User: The target is the YjcQ protein from Bacillaceae.

Target sequence: MNRRKLIFSILKEVEKSEYPTFADYDISKDQYGDIIDLMISNKLVSNASVVRGGRGNKVQMIFLDKAKITLQGLDYLEENNIWLKTYRGLPEVKEWIKLVP

Starting minibinder: SDAAEAEAERRVFERAIRLFNRADEQDLDDAEVAREFRRFAESLSPEDQRRLLRILESDPSDDPEIARMAAVAIRILRQ

In silico complex, binder last:
């Protein structure tokens, strides 16, 4: 899975006040939670969190529906602006992560 | 504000998950979980009770023990 492409997609959707789920990307909840945590730790979004629990410390909830893109998130989008035209042409977000680079 | 609401949702859910983790570690049955959860729920504001119910109903856990205890909690919060 290309983590940088997934981050780009999540940021574009958050910028539009859309909040795709792990199912929308056809990935596991744990994979999605790891990506959201990476975005939080890099300050690409605010008002987001991941809560873990249970014996495996697995992702229990991803709170994204109040998320806002930050200045750092906007910088990320600009650094990867070459992806924008292709991304905007896709009907669903899961098609984006299926594309090879 | 959106920031305040996001924090309230995170906080109340984390507290519930910590209770469920402890209950699981102690191998509590449904009746024991219900007693612990009622005590916890009584400490919550009506707003936090509504938040928690919404959260628990929206995305069931893949962890069977968490899912079992969440089902108990949902029944209590709906009362």
């Amino acid at each position: 899975m290309n983590r940088r492409k997934l981050i780009f997609s999540i940021l574009k959707e958050v910028e539009k006040s859309e909040y795709p789920t792990f199912a929308d990307y056809d990935i596991s909840k744990d994979q999605y939670g790891d990506i959201i945590d990476l975005m939080i730790s890099n300050k690409l979004v605010s008002n987001a969190s991941v809560v873990r629990g249970g014996r495996g410390n697995k992702v229990q909830m991803i709170f994204l529906d109040k998320a806002k893109i930050t200045l750092q998130g906007l910088d990320y989008l600009e650094e990867n602006n070459i992806w924008l035209k292709t991304y905007r042409g896709l009907p669903e977000v899961k098609e984006w992560i299926k594309l090879v680079p | 504000s959106d920031a305040a609401e996001a924090e309230a949702e995170r906080r109340v859910f984390e507290r519930a998950i910590r209770l469920f983790n402890r209950a699981d570690e102690q191998d509590l049955d449904d009746a024991e979980v219900a007693r612990e959860f009622r005590r916890f729920a009584e400490s919550l504001s009506p707003e936090d009770q509504r938040r928690l119910l919404r959260i628990l109903e929206s995305d069931p856990s893949d962890d069977p023990e968490i899912a079992r205890m969440a089902a108990v909690a949902i029944r209590i919060l709906r009362q």

Expert: All structures and outcomes here are model-based predictions, and none has been tested experimentally.

User: Would D59E be expected to strengthen the binder's grip on the target?

Expert: Yes, it strengthens predicted binding. Asp59, in a binder loop, forms a salt bridge with target Lys29 and rests against target Met61. Glu59 keeps the bridge and gives up the Met61 contact. Its extra methylene may let the carboxylate meet the lysine more comfortably. This mutant becomes the current lead.

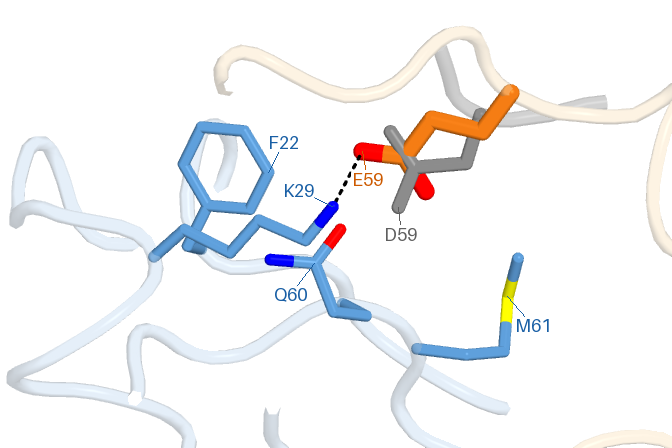
D59E near target Phe22, Lys29, Gln60 and Met61, with the old side chain gray, the new one orange and target residues blue. Only one of the repeated predictions is pictured each time, with dashes for its possible hydrogen bonds; the discussion ignores those that don't recur across predictions.

User: How does N21L compare with the current lead?

Expert: It falls far short in predicted affinity. Asn21, on the binder's first helix, hydrogen-bonds to the backbone of target Gly54. With leucine, no reliable bound structure emerges. Leucine is similar in size but cannot form that bond, which probably leaves a polar backbone group without its partner.

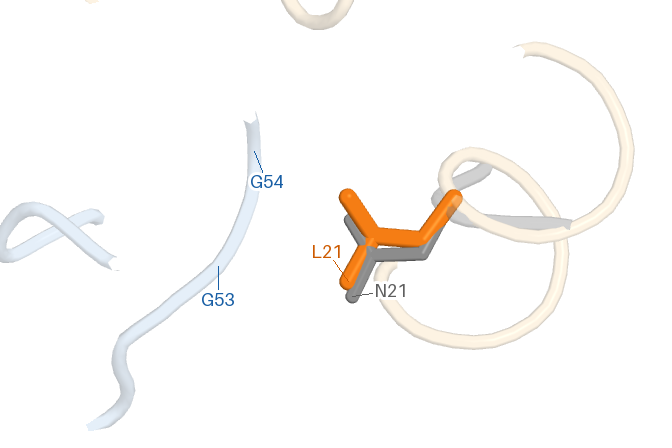
N21L overlaid on the lead's pose, near target Gly53 and Gly54.

User: Is predicted binding gained or reduced with S61N?

Expert: Reduced. Binder loop residue Ser61 hydrogen-bonds to target Gln60, and asparagine does too. However, nearby binder Asp63 loses its hydrogen bond to the backbone of target Arg55, suggesting that the loop shifts to accommodate the larger side chain.

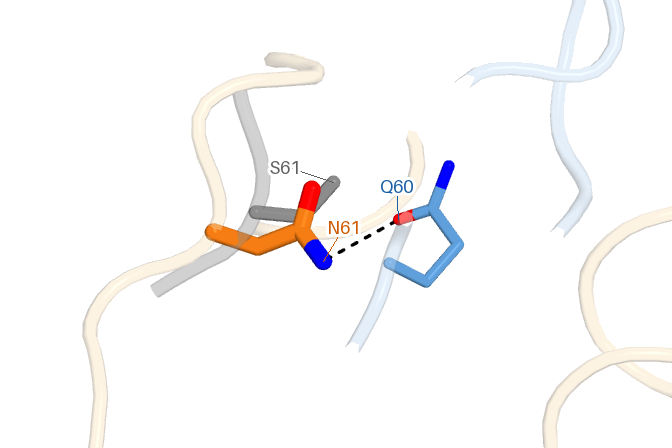
S61N beside target Gln60.

User: Would E59R be modelled as binding more weakly than the current lead, or more strongly?

Expert: Much more weakly, most likely. The salt bridge to target Lys29 disappears, and Arg59 instead touches target Met61 and hydrogen-bonds to the backbone of target Ile62. Binder Glu9 also gains a salt bridge with target Lys66. These additions apparently cannot compensate for replacing the acidic partner of Lys29 with another positive charge.

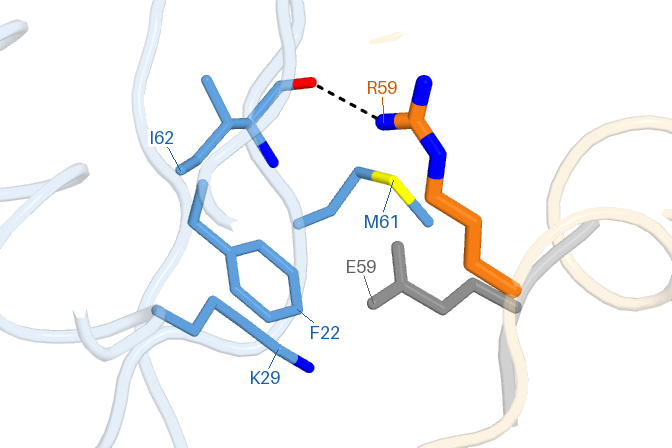
E59R with target Phe22, Lys29, Met61 and Ile62.

User: What's the outcome of E59I?

Expert: A large reduction in predicted binding. Isoleucine offers target Lys29 no charge to pair with, and the binder's placement becomes uncertain. Since a neutral residue also fares badly, losing the acid seems harmful even without added repulsion.

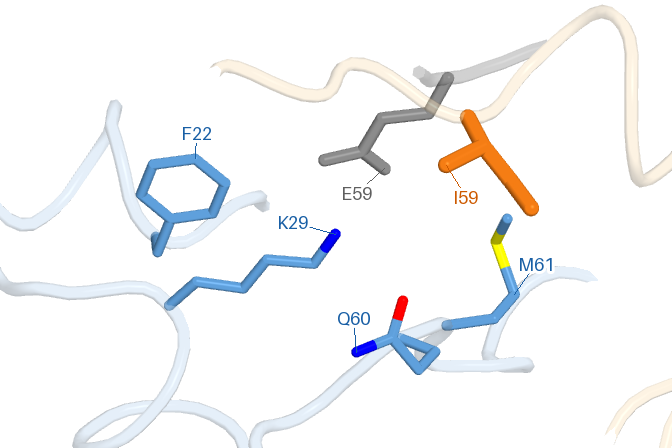
E59I overlaid on the lead's pose, near target Phe22, Lys29, Gln60 and Met61.

User: F13D would impair recognition of the target. True?

Expert: True, predicted recognition is severely impaired. Phe13, on the binder's first helix, lies against target Val51, Gln60, Met61 and Phe63, a largely hydrophobic patch. The aspartate mutant yields no dependable complex, plausibly because it removes the ring and puts a charge where shedding water is costly.

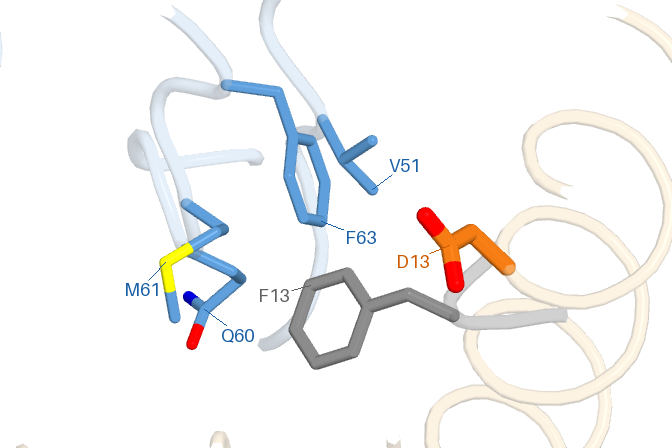
F13D overlaid on the lead's pose, near target Val51, Gln60, Met61 and Phe63.

User: Would F13N strengthen the modelled grip?

Expert: No, the modelled grip is far weaker, and the binder has no clear docking position. Asparagine is uncharged, so charge alone is unlikely to explain the aspartate result. Both residues are probably too small and polar to cover the target patch as phenylalanine does.

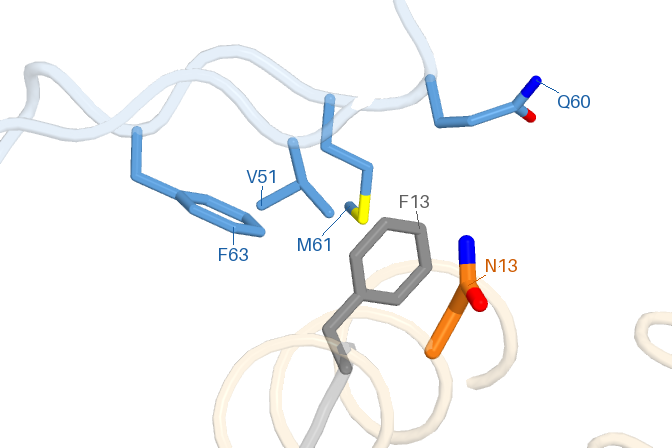
F13N with target Val51, Gln60, Met61 and Phe63.

User: How does D24K measure up against the current lead?

Expert: It is predicted to fall far below it. Asp24, on the binder's first helix, forms a salt bridge with target Arg55. Lysine puts a positive charge beside that loop arginine, presumably turning attraction into repulsion.

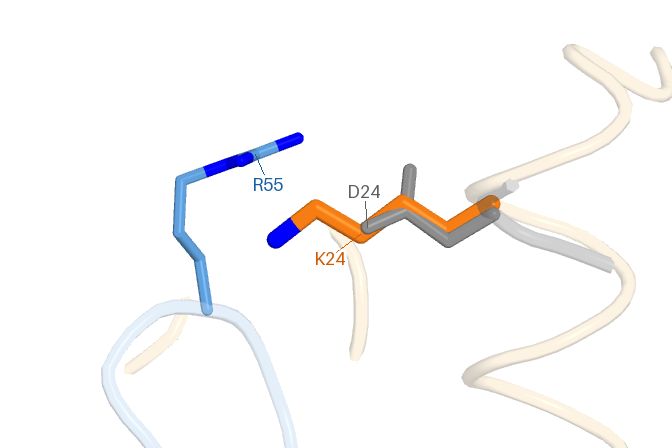
D24K beside target Arg55.

User: Is binding gained or reduced with E59L?

Expert: Greatly reduced, according to the prediction. Leucine cannot reproduce the salt bridge from binder Glu59 to target Lys29, and no trustworthy arrangement is found. It branches differently from isoleucine yet fares similarly, which points to the missing charge more than to shape.

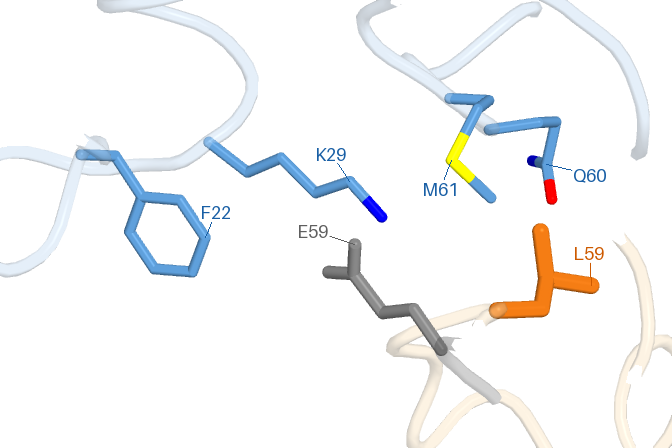
E59L overlaid on the lead's pose, near target Phe22, Lys29, Gln60 and Met61.

User: What does E9M do to binding?

Expert: It brings a predicted reduction. Glu9, on the binder's first helix, leans on target Phe63 and sits near the like charge of target Asp65. Methionine keeps the Phe63 contact and removes that charge conflict, while binder Asp2 gains a salt bridge with target Lys66. These changes look favorable, so the contacts don't explain the loss.

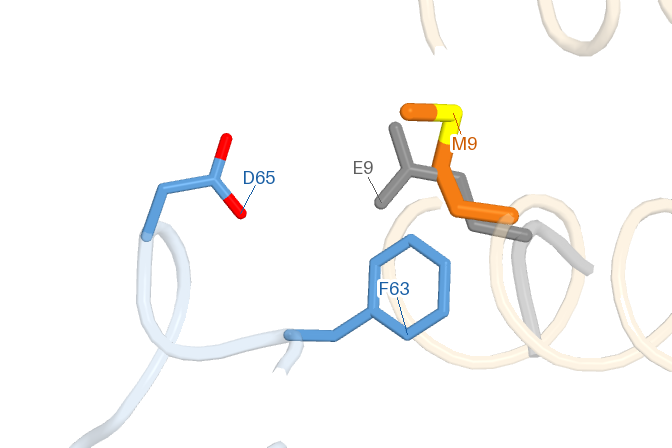
E9M with target Phe63 and Asp65.

User: A6Q would impair recognition. Is that true?

Expert: Yes, computed recognition suffers greatly. Ala6, on the binder's first helix, sits against target Asn47 and Lys66. With glutamine, the complex cannot be modelled with confidence. Alanine's lone methyl group may allow a close approach that a longer side chain obstructs.

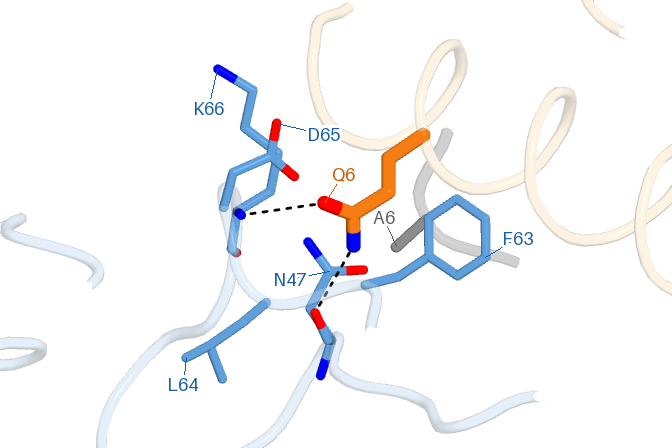
A6Q with target Asn47, Phe63, Leu64, Asp65 and Lys66.

User: Would F13Y tighten the binder's hold?

Expert: No, predicted binding stays roughly where it was. Tyrosine covers target Val51, Gln60, Met61 and Phe63, just as phenylalanine does. Alongside the aspartate and asparagine mutants, this suggests that the large aromatic ring matters and the added hydroxyl is merely tolerated. The current lead keeps Phe13.

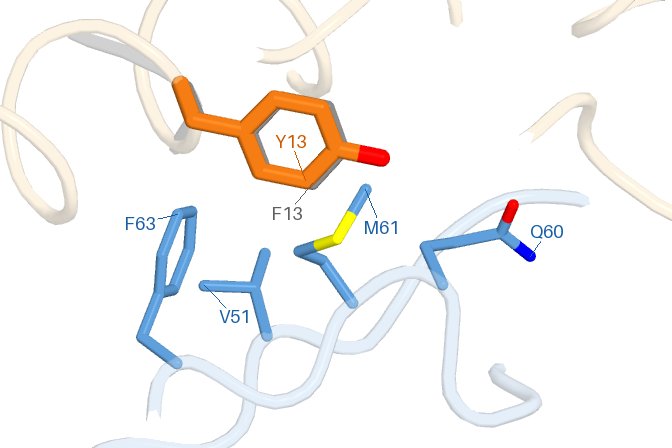
F13Y with target Val51, Gln60, Met61 and Phe63.

User: How does the A6N mutant compare with the current lead?

Expert: Its expected affinity is far lower. Where alanine fits against target Asn47 and Lys66, asparagine gives no convincing bound structure. It is shorter than glutamine but may still be too bulky, although these mutants cannot separate size from polarity.

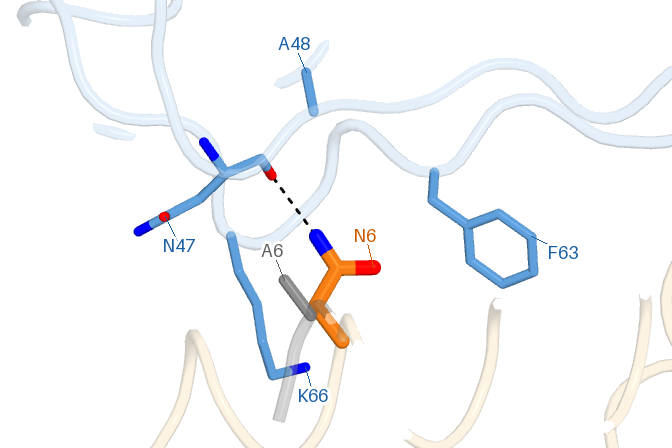
A6N with target Asn47, Ala48, Phe63 and Lys66.

User: Does E9P gain binding or lose it?

Expert: It loses a great deal in the prediction. Binder Glu9 contacts target Phe63, whereas the proline mutant cannot be placed reliably. Proline lacks the backbone amide hydrogen used in helical bonding, so it probably distorts the helix that carries much of the binder's interface.

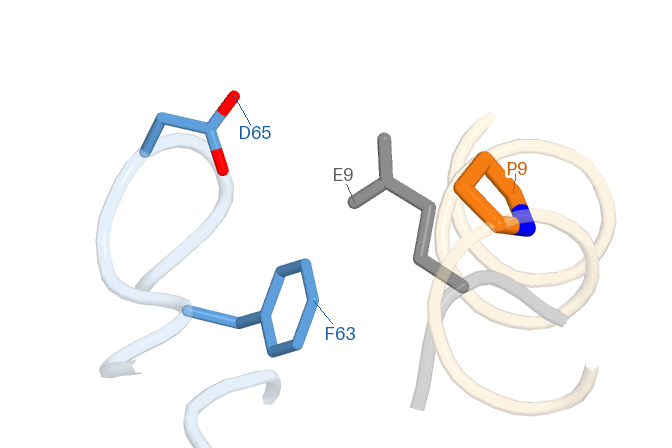
E9P with target Phe63 and Asp65.

User: Would D24L bind more weakly than the current lead, or more strongly?

Expert: Probably neither; they are predicted to be roughly equal. Leucine trades the salt bridge with target Arg55 for packing against it. Binder Glu65 now touches that arginine and forms its own salt bridge with it, which may compensate. Binder Ile66 also gains contact with target Gln60, while binder Asp63 loses its bond to the Arg55 backbone. The substitution is not carried forward.

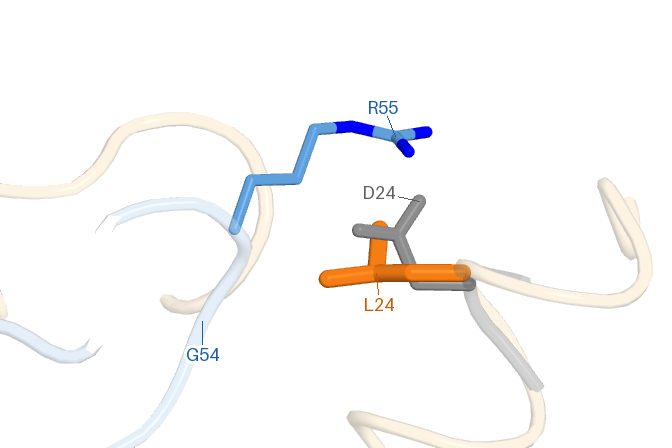
D24L with target Gly54 and Arg55.

User: What's the binding outcome of D63A?

Expert: No meaningful shift is predicted. Binder loop residue Asp63 hydrogen-bonds to the backbone of target Arg55, while alanine only grazes target Gln60. Binder Glu65 picks up a hydrogen bond to the Arg55 backbone and lies against that residue, so it again appears to fill in. The current lead retains Asp63.

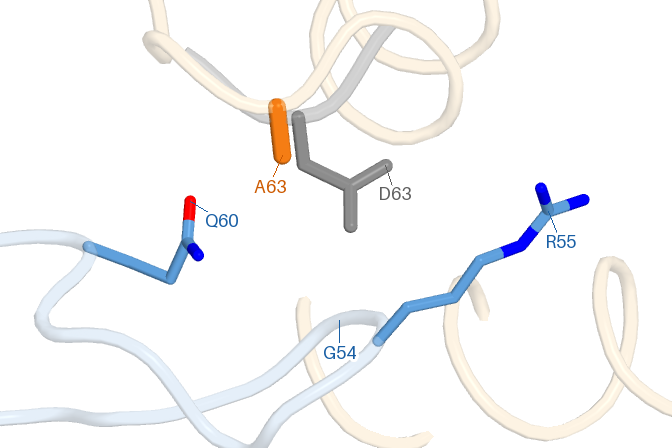
D63A with target Gly54, Arg55 and Gln60.

User: E59A would impair recognition of the target. True?

Expert: True, modelled recognition drops sharply. Alanine removes the salt bridge to target Lys29 and leaves the binding mode unresolved. So small a residue is unlikely to crowd anything, which strengthens the inference that binder position 59 needs its negative charge.

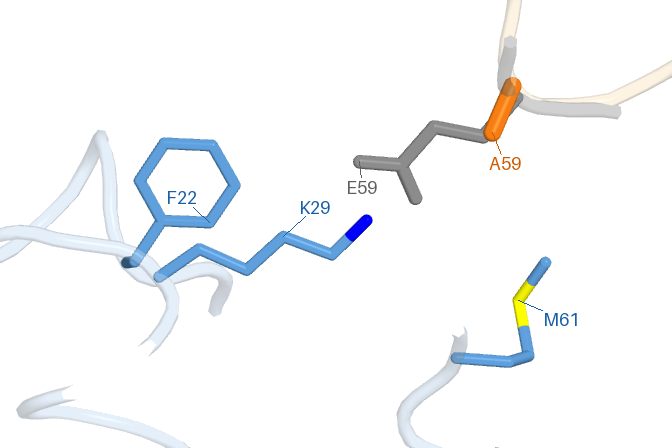
E59A overlaid on the lead's pose, near target Phe22, Lys29 and Met61.

User: Would S61Y strengthen the grip?

Expert: No, it greatly weakens the predicted grip. The compact serine that hydrogen-bonds to target Gln60 becomes a bulky aromatic residue, and no well-defined complex results. Tyrosine also has a hydroxyl, but holds it much farther from the backbone. As with asparagine, the binder loop may lack room.

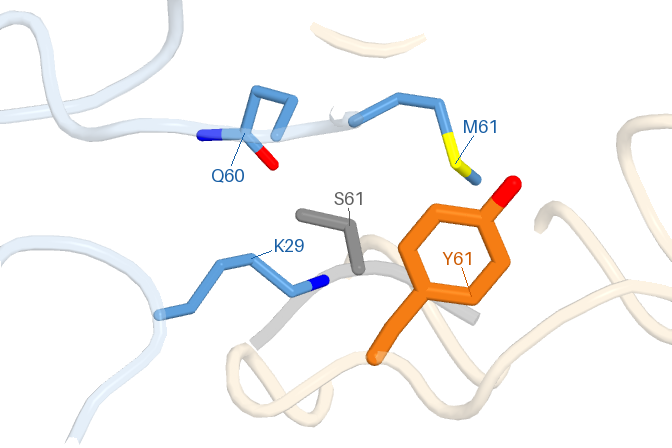
S61Y with target Lys29, Gln60 and Met61.

User: How does E9D compare with the current lead?

Expert: It outperforms it in predicted affinity. Like glutamate, binder Asp9 touches target Phe63 and remains near the like charge of target Asp65. The shorter side chain might fit more easily, but the unchanged contacts do not reveal the reason. This mutant becomes the current lead.

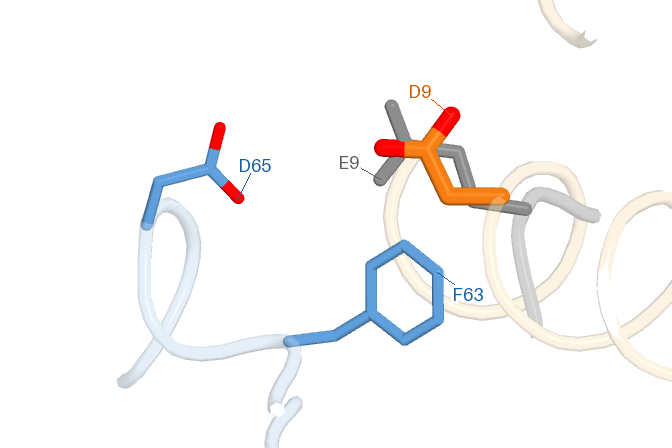
E9D with target Phe63 and Asp65.

User: Which design is best overall?

Expert: The D59E+E9D mutant, which is predicted to bind far better than the starting design and has a confidently modelled interface.

Final sequence: SDAAEAEADRRVFERAIRLFNRADEQDLDDAEVAREFRRFAESLSPEDQRRLLRILESEPSDDPEIARMAAVAIRILRQ

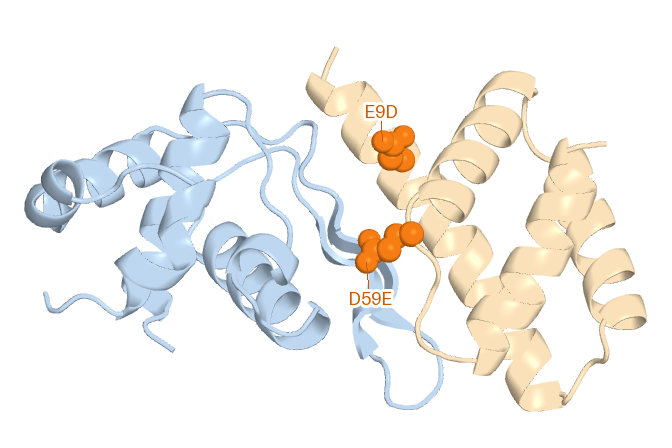
The whole final complex, with the target pale blue, the binder pale orange and the D59E+E9D side chains as orange spheres.

User: What does this target want from a binder?

Expert: The predictions favor a helix that presents an aromatic ring at binder position 13, either phenylalanine or tyrosine, to target Val51, Gln60, Met61 and Phe63. Along that helix, they favor a small alanine at 6 against target Asn47 and Lys66, aspartate at 9 against target Phe63, and asparagine at 21 to bond with the backbone of target Gly54.

In the binder loop, they favor an acid at 59 facing target Lys29, preferably glutamate, and a compact serine at 61 for target Gln60. There is more freedom around target Arg55, where the binder tolerates either leucine at 24 or alanine at 63, perhaps because its Glu65 can step in.

On the binder, the predictions argue against removing the acid at 59, placing a positive charge at 24, enlarging 6 or 61, putting small polar residues at 13, replacing Asn21 with leucine, or introducing methionine or especially proline at 9.